Substitutions in a nanobody designed against ferredoxin:thioredoxin reductase

The target was ferredoxin:thioredoxin reductase from Methanosarcinales.

Target sequence: MQFNNPLEEEFYEKSKKNAVQTGYRLNPDYDVVVIAVKGITNNKKEYGEWYCFCQKRTGDKEADKKIICPCAARNRDIEMRGSCRCGLYIK

Starting nanobody, numbered sequentially along the chain: QVQLAESGGGLVQAGGSLRLSCAASGRTSELDIMGWFRQAPGKERDFVAGIYLSIDSKYYADSVKGRFTITRDNYKNTLYLQMDSLKPEDTAVYYCKGFRVRSADGDFYSVWGQGTLVTVSS

Co-folded model of the target and the binder:
Amino acid sequence: MQFNNPLEEEFYEKSKKNAVQTGYRLNPDYDVVVIAVKGITNNKKEYGEWYCFCQKRTGDKEADKKIICPCAARNRDIEMRGSCRCGLYIK
Amino acid sequence: QVQLAESGGGLVQAGGSLRLSCAASGRTSELDIMGWFRQAPGKERDFVAGIYLSIDSKYYADSVKGRFTITRDNYKNTLYLQMDSLKPEDTAVYYCKGFRVRSADGDFYSVWGQGTLVTVSS
Repeated sequence: MQFNNPLEEEFYEKSKKNAVQTGYRLNPDYDVVVIAVKGITNNKKEYGEWYCFCQKRTGDKEADKKIICPCAARNRDIEMRGSCRCGLYIK
Repeated sequence: QVQLAESGGGLVQAGGSLRLSCAASGRTSELDIMGWFRQAPGKERDFVAGIYLSIDSKYYADSVKGRFTITRDNYKNTLYLQMDSLKPEDTAVYYCKGFRVRSADGDFYSVWGQGTLVTVSS
């Protein structure tokens, strides 16, 4: 288990639930999941929101709402390409 | 189609510094994410640092934050890990890993390097 931080563990569990609820899966390459969870959790700690690690924050809180994980483009990207940009969710 | 080769490991005293290199060759434009992982004797492989290449977004394990820096040189297709203030508990084989997580045709993969040994003596 790579998640020794309670906040990382919390986000990992939420991601598993979200995948089930939306009909998607977490990436079977666990190292991708680890990188994504750690990156997004770091953003939560530093910026106060679960921003995706694969898209750059603009610094405008309203504009950046669209990149809170799961981001606004997630479902479209999964349906078109088989995975989201960060690789966390796959079809 | 992508090969990774780590170098720069060696023996160093506690408090010292090393820079690891991960040279990427082949279809390196296919990689979206790269990272450093390490495996200490008798332990599982652990995350050290990662980078989302297209936006240069960098993330670190808590145990190395403030001491290690991940960078890359696009001209040389090389990923670096600058390791400062080294401690004996940093002793491990360090591995570079690359990931293709975006593909229009669904061709996703990852690739490991062979590893480079870092030994930190007290």

All structures, and the effect of each substitution on binding, were inferred from computed predictions rather than measured.

(1) The first design introduced p.Val101Tyr into CDR3 of the starting nanobody, the initial reference. Val101 had rested against target Val32 and Gly87, with a backbone hydrogen bond to Ser83. With this substitution, the nanobody was predicted to rank below the reference, which was retained. Tyr101 touched only target Arg85, a contact that binder Arg102 lost. The larger ring probably did not fit the space valine had occupied.

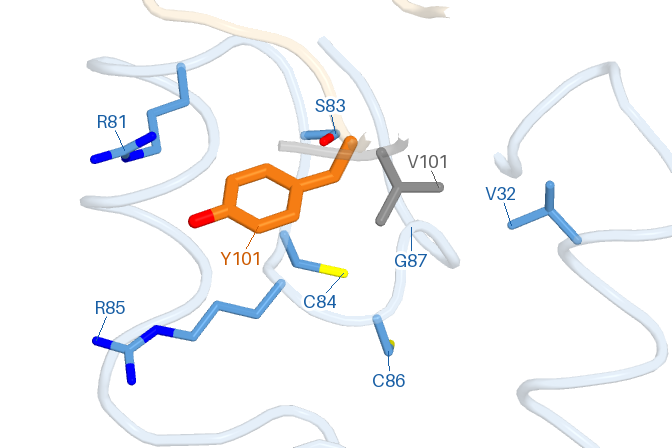
The p.Val101Tyr site, with the old side chain in gray, the new one in orange and target residues including Val32, Ser83, Arg85 and Gly87 in blue. These views use one predicted model apiece and draw its polar contacts as dashes; the discussion ignores those that don't recur across predictions.

(2) In CDR3, p.Phe99Tyr added a hydroxyl to a ring that had contacted target Asp31, Val32 and Ile35. The substitution strengthened predicted binding, and this design became the reference. Tyr99 kept only the Val32 contact but hydrogen-bonded to target Asn27, while binder Trp112 met Asp31. Binder Val101 also replaced Arg102 against target Arg85. The new bond and reduced repulsion between the arginines may both have contributed.

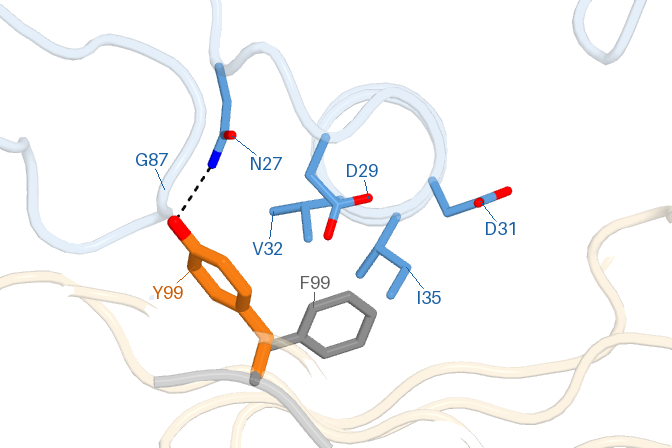
The p.Phe99Tyr site with target Asn27, Asp31, Val32 and Ile35.

(3) In CDR2, p.Tyr59His replaced a tyrosine that had hydrogen-bonded to the backbone of target Ile35 and touched Ile35, Gly39, Asn42 and Phe53. The resulting binder was a stronger predicted hit than the reference and succeeded it. His59 preserved these interactions, touched target Lys38 and gained a hydrogen bond to the Gly39 backbone. The compact imidazole, with its two nitrogens, appeared better matched to this target helix.

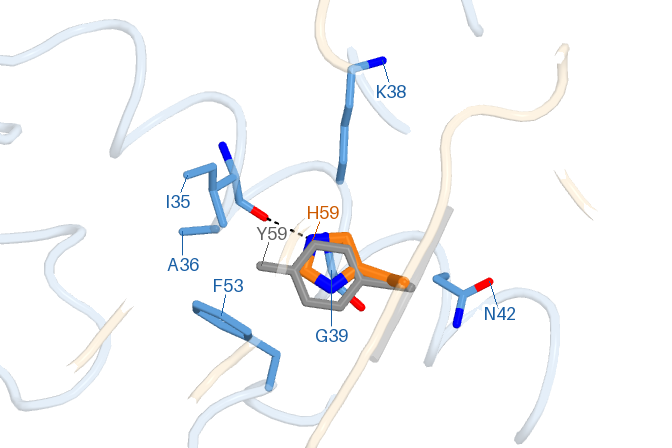
The p.Tyr59His site with target Ile35, Lys38, Gly39, Asn42 and Phe53.

(4) The substitution p.Tyr99Arg removed the tyrosine that had bonded to target Asn27 and lain against Val32. With arginine, the design was expected to rank alongside the reference and was not adopted. Arg99 still touched Val32 and hydrogen-bonded to target Ser83 and the Arg85 backbone. These bonds plausibly compensated for the one lost.

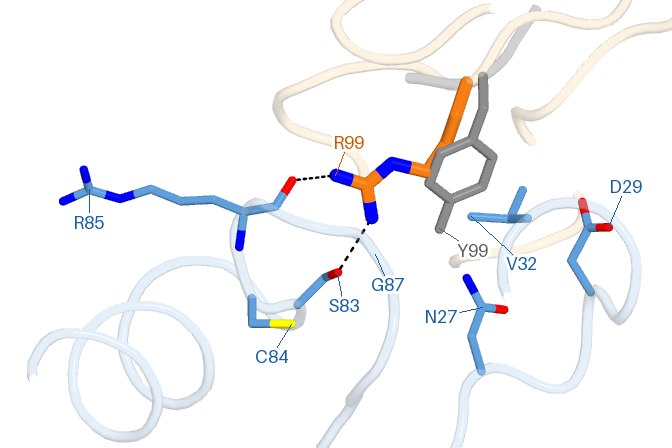
The p.Tyr99Arg site with target Asn27, Val32, Ser83 and Arg85.

(5) In CDR2, p.Ile55Thr altered a side chain that had lain along target Cys54, Gln55 and Lys56. The change left modelled binding about the same, and isoleucine was kept. The smaller, more polar Thr55 reached only Gln55 and Lys56, suggesting that its predecessor's contact with Cys54 contributed little.

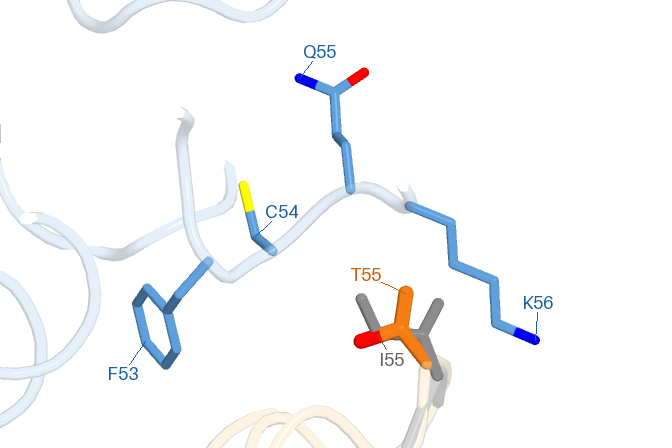
The p.Ile55Thr site with target Cys54, Gln55 and Lys56.

(6) With p.Tyr99Glu, a carboxylate replaced the ring that had engaged target Asn27 and Val32. This binder was a far weaker predicted hit than the reference and was discarded. Glu99 still touched Val32, but lost the Asn27 bond and sat close to target Asp29. Repulsion between the acids was a likely cause, possibly compounded by new like-charge pairings of binder Asp62 with target Glu8 and binder Arg102 with target Arg81.

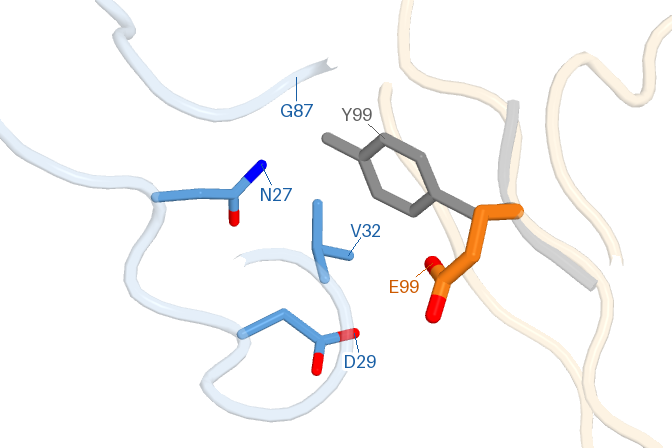
The p.Tyr99Glu site with target Asn27, Asp29 and Val32.

(7) The pair p.Arg102Trp/p.Phe108Met altered CDR3, where Arg102 had touched target Arg81 and Gly82 and Phe108 had lacked a consistent partner. With both substitutions, the design was predicted to rank above the reference and took its place. Trp102 spread across target Asp77, Arg81, Ser83, Cys84 and Arg85 and hydrogen-bonded to the Ser83 backbone, whereas Met108 only grazed Gly82 and Ser83. A broad, neutral ring may have suited this arginine-bearing patch better than another positive charge, although neither substitution was tested alone.

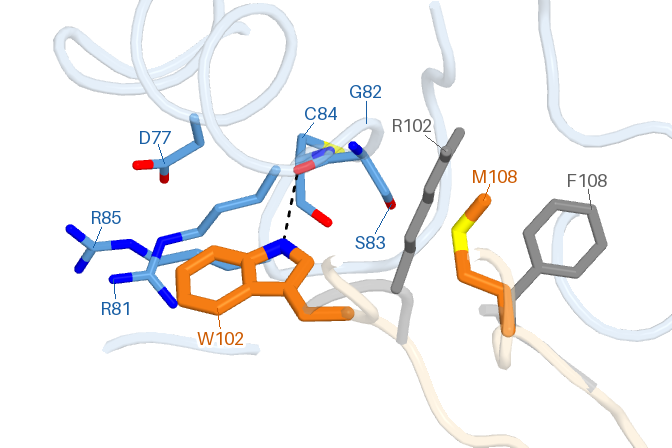
The p.Arg102Trp/p.Phe108Met sites with target Asp77 and Arg81 through Arg85.

(8) The substitution p.Ile55Val shortened the side chain adjoining target Cys54, Gln55 and Lys56. It left predicted binding essentially unchanged, and the reference stood. Val55 kept the same partners, although binder Lys65 lost a salt bridge to target Glu46 and binder Trp102 lost contact with target Cys84. As with threonine, a smaller branched residue seemed sufficient.

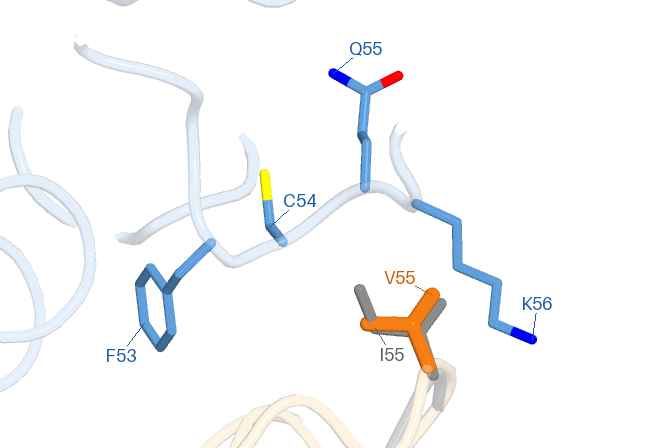
The p.Ile55Val site with target Cys54, Gln55 and Lys56.

(9) Next, p.Trp102Phe replaced the indole that had covered target Asp77, Arg81 and Ser83 through Arg85 and bonded to the Ser83 backbone. The binder was modelled as a hit comparable to the reference, so tryptophan stayed. Phe102 lost both interactions with Ser83 but kept the others. Aromatic packing therefore seemed to matter more here than the hydrogen bond.

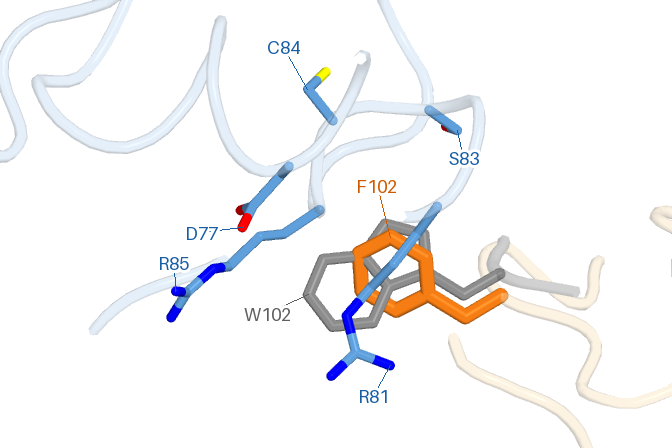
The p.Trp102Phe site with target Asp77, Arg81, Ser83 and Arg85.

(10) In CDR3, p.Ser103Glu changed a serine with no persistent target contact. With glutamate, the design was expected to rank level with the reference and was not carried forward. Glu103 only brushed target Arg81, apparently gaining little from the opposite charge. Binder Trp102 lost its contact with target Asp77 and its bond to Ser83, and binder Lys65 lost its salt bridge, without evident net cost.

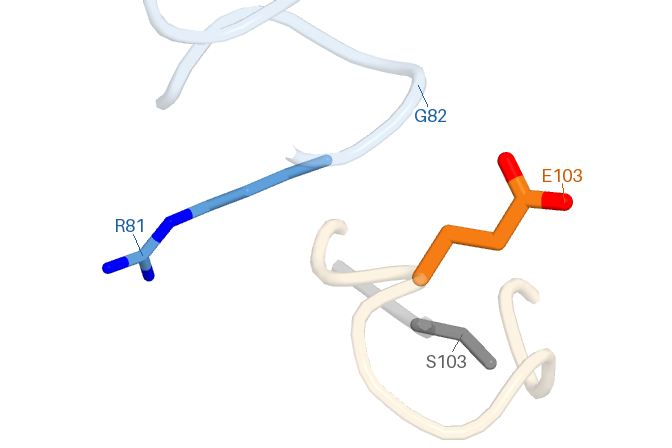
The p.Ser103Glu site with target Arg81 and Gly82.

(11) In CDR1, p.Ile33Met replaced a residue seated against target Ile35 and Phe53. The substitution weakened predicted binding and was dropped. Met33 kept both contacts and added target Val32. However, binder Tyr99 and Trp102 lost their hydrogen bonds to the target, and binder Val101 left target Arg85. The longer side chain may have unsettled CDR3, outweighing gains such as a salt bridge between binder Lys97 and target Asp31.

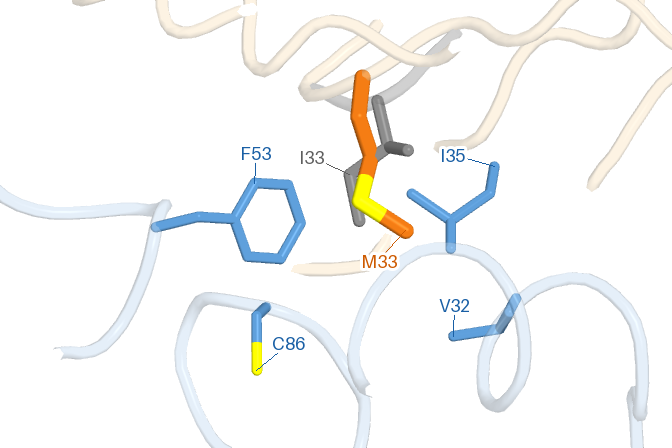
The p.Ile33Met site with target Val32, Ile35 and Phe53.

(12) The pair p.Ser103Ile/p.Ser110Asn changed two CDR3 serines: Ser103 had no regular partner, while Ser110 had hydrogen-bonded to target Asp29. This binder was a weaker predicted hit than the reference and was set aside. Ile103 made no lasting contact, and Asn110 scarcely reached Asp29. Binder Tyr52 lost its bond to the target Arg85 backbone, and binder Tyr99 switched its bond from target Asn27 to the Cys86 backbone. Losing the short serine's bond was a plausible cause, but the two substitutions were not separated.

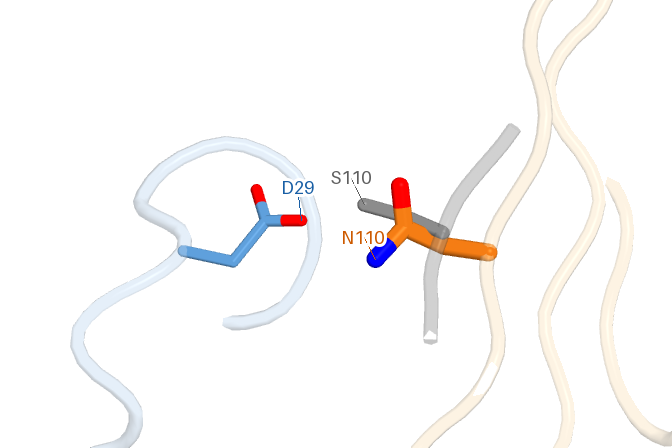
The p.Ser110Asn site with target Asp29.

(13) In CDR2, p.Ile51Tyr enlarged a residue in marginal contact with target Phe53. With tyrosine, the design was predicted to rank alongside the reference, which was kept. Tyr51 found no stable partner, suggesting that this position contributed little to the interface.

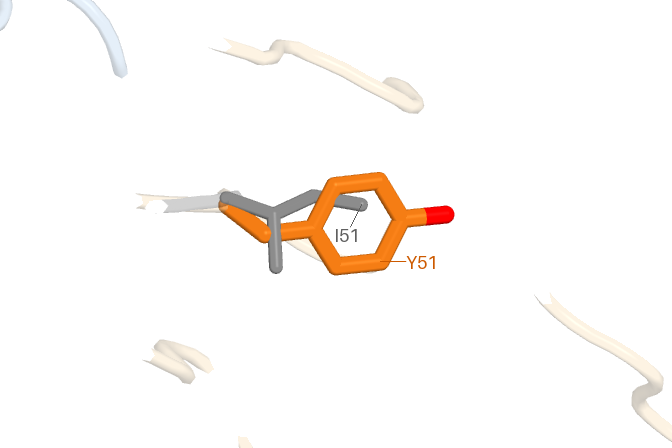
The p.Ile51Tyr site, with no target residue near enough to be drawn.

(14) The neighboring substitution p.Tyr52Phe removed the hydroxyl from a residue that had touched target Phe53, Cys54 and Arg85 and bonded to the Arg85 backbone. It left computed binding much as it was, and tyrosine was retained. Phe52 kept Phe53 and Cys54 but lost Arg85, while binder Arg45 and Phe47 gained backbone hydrogen bonds to target Gln2. Either the hydroxyl mattered little or these bonds may have offset its loss.

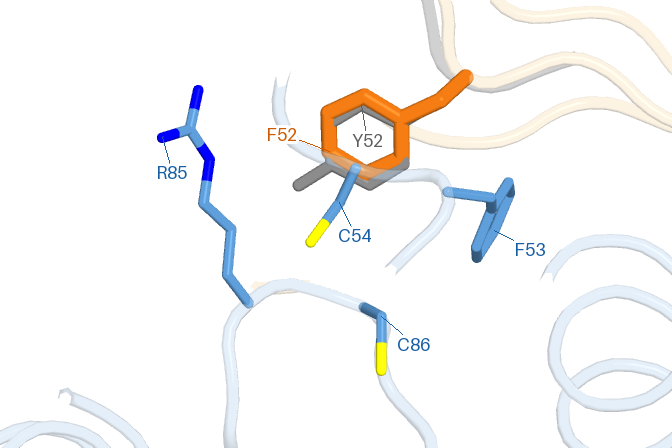
The p.Tyr52Phe site with target Phe53, Cys54 and Arg85.

(15) The pair p.Tyr99Asp/p.Ser103Arg replaced the tyrosine engaging target Asn27 and Val32 and a serine without lasting contacts. The binder was modelled as a weaker hit than the reference and was not adopted. Asp99 kept Val32 but lost the Asn27 bond and lay near target Asp29. Arg103 touched target Gly82 and formed a backbone-to-backbone hydrogen bond with Arg81. As with Glu99, charge repulsion probably hurt, although the separate effect of Arg103 remained unknown.

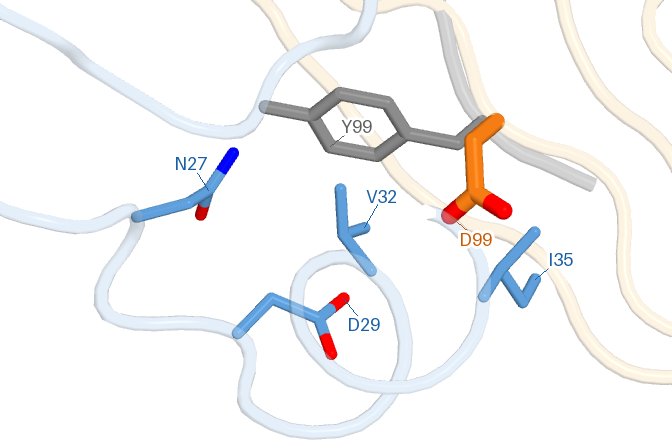
The p.Tyr99Asp site with target Asn27, Asp29, Val32 and Ile35.

(16) The pair p.Ile33Phe/p.Val101Ile enlarged Ile33, which had contacted target Ile35 and Phe53, and Val101, which had contacted target Arg85. With both, the design was predicted to rank far below the reference and was rejected. Phe33 kept the same partners, while Ile101 moved to target Cys86 and Gly87 and made a backbone hydrogen bond to Ser83. Binder Phe47 and Tyr52 lost packing against target Val34 and Arg85, respectively, and binder His59 lost its bond to target Ile35. Added bulk may have shifted the nanobody, but neither substitution could be singled out.

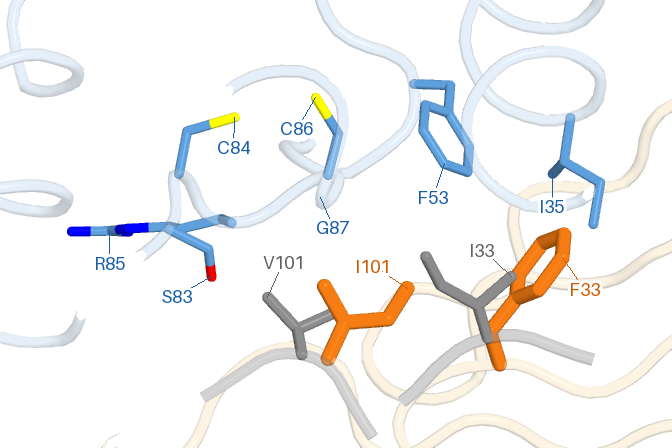
The p.Ile33Phe/p.Val101Ile sites with target Ile35, Phe53 and Ser83 through Gly87.

Design 7, carrying p.Tyr59His/p.Phe99Tyr/p.Arg102Trp/p.Phe108Met, was the best overall. It ranked far above the starting nanobody in predicted binding, and its interface was modelled with confidence.

Final sequence: QVQLAESGGGLVQAGGSLRLSCAASGRTSELDIMGWFRQAPGKERDFVAGIYLSIDSKHYADSVKGRFTITRDNYKNTLYLQMDSLKPEDTAVYYCKGYRVWSADGDMYSVWGQGTLVTVSS

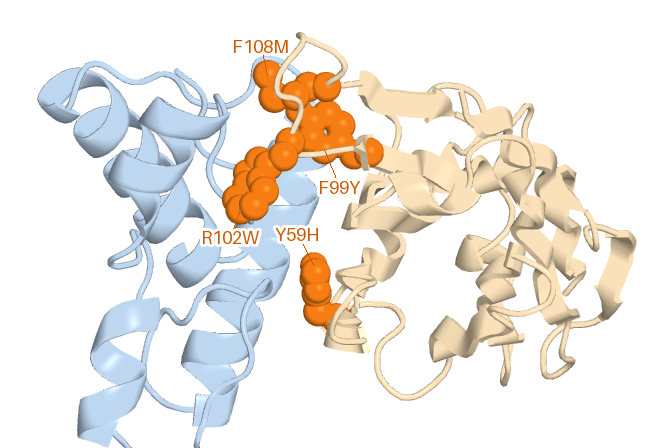
The final complex, with the target in pale blue, the binder in pale orange and side chains differing from the start as orange spheres.

Against this target, the predictions favored histidine at binder position 59, bonding to the helix backbone at target Ile35 and Gly39, and a hydrogen-bond donor, tyrosine or arginine, at position 99. Alongside Met108, they favored an aromatic residue at position 102, facing target Arg81 and Arg85. Binder Ile33, Phe37 and Phe47 supplied hydrophobic packing around target Ile35, while binder Lys97 and Ser110 engaged target Asp29. Binder position 52 accepted tyrosine or phenylalanine, and position 55 accepted smaller branched residues. The predictions disfavored acidic residues at position 99, longer or bulkier side chains at positions 33 and 101 and, less certainly, replacement of Ser110.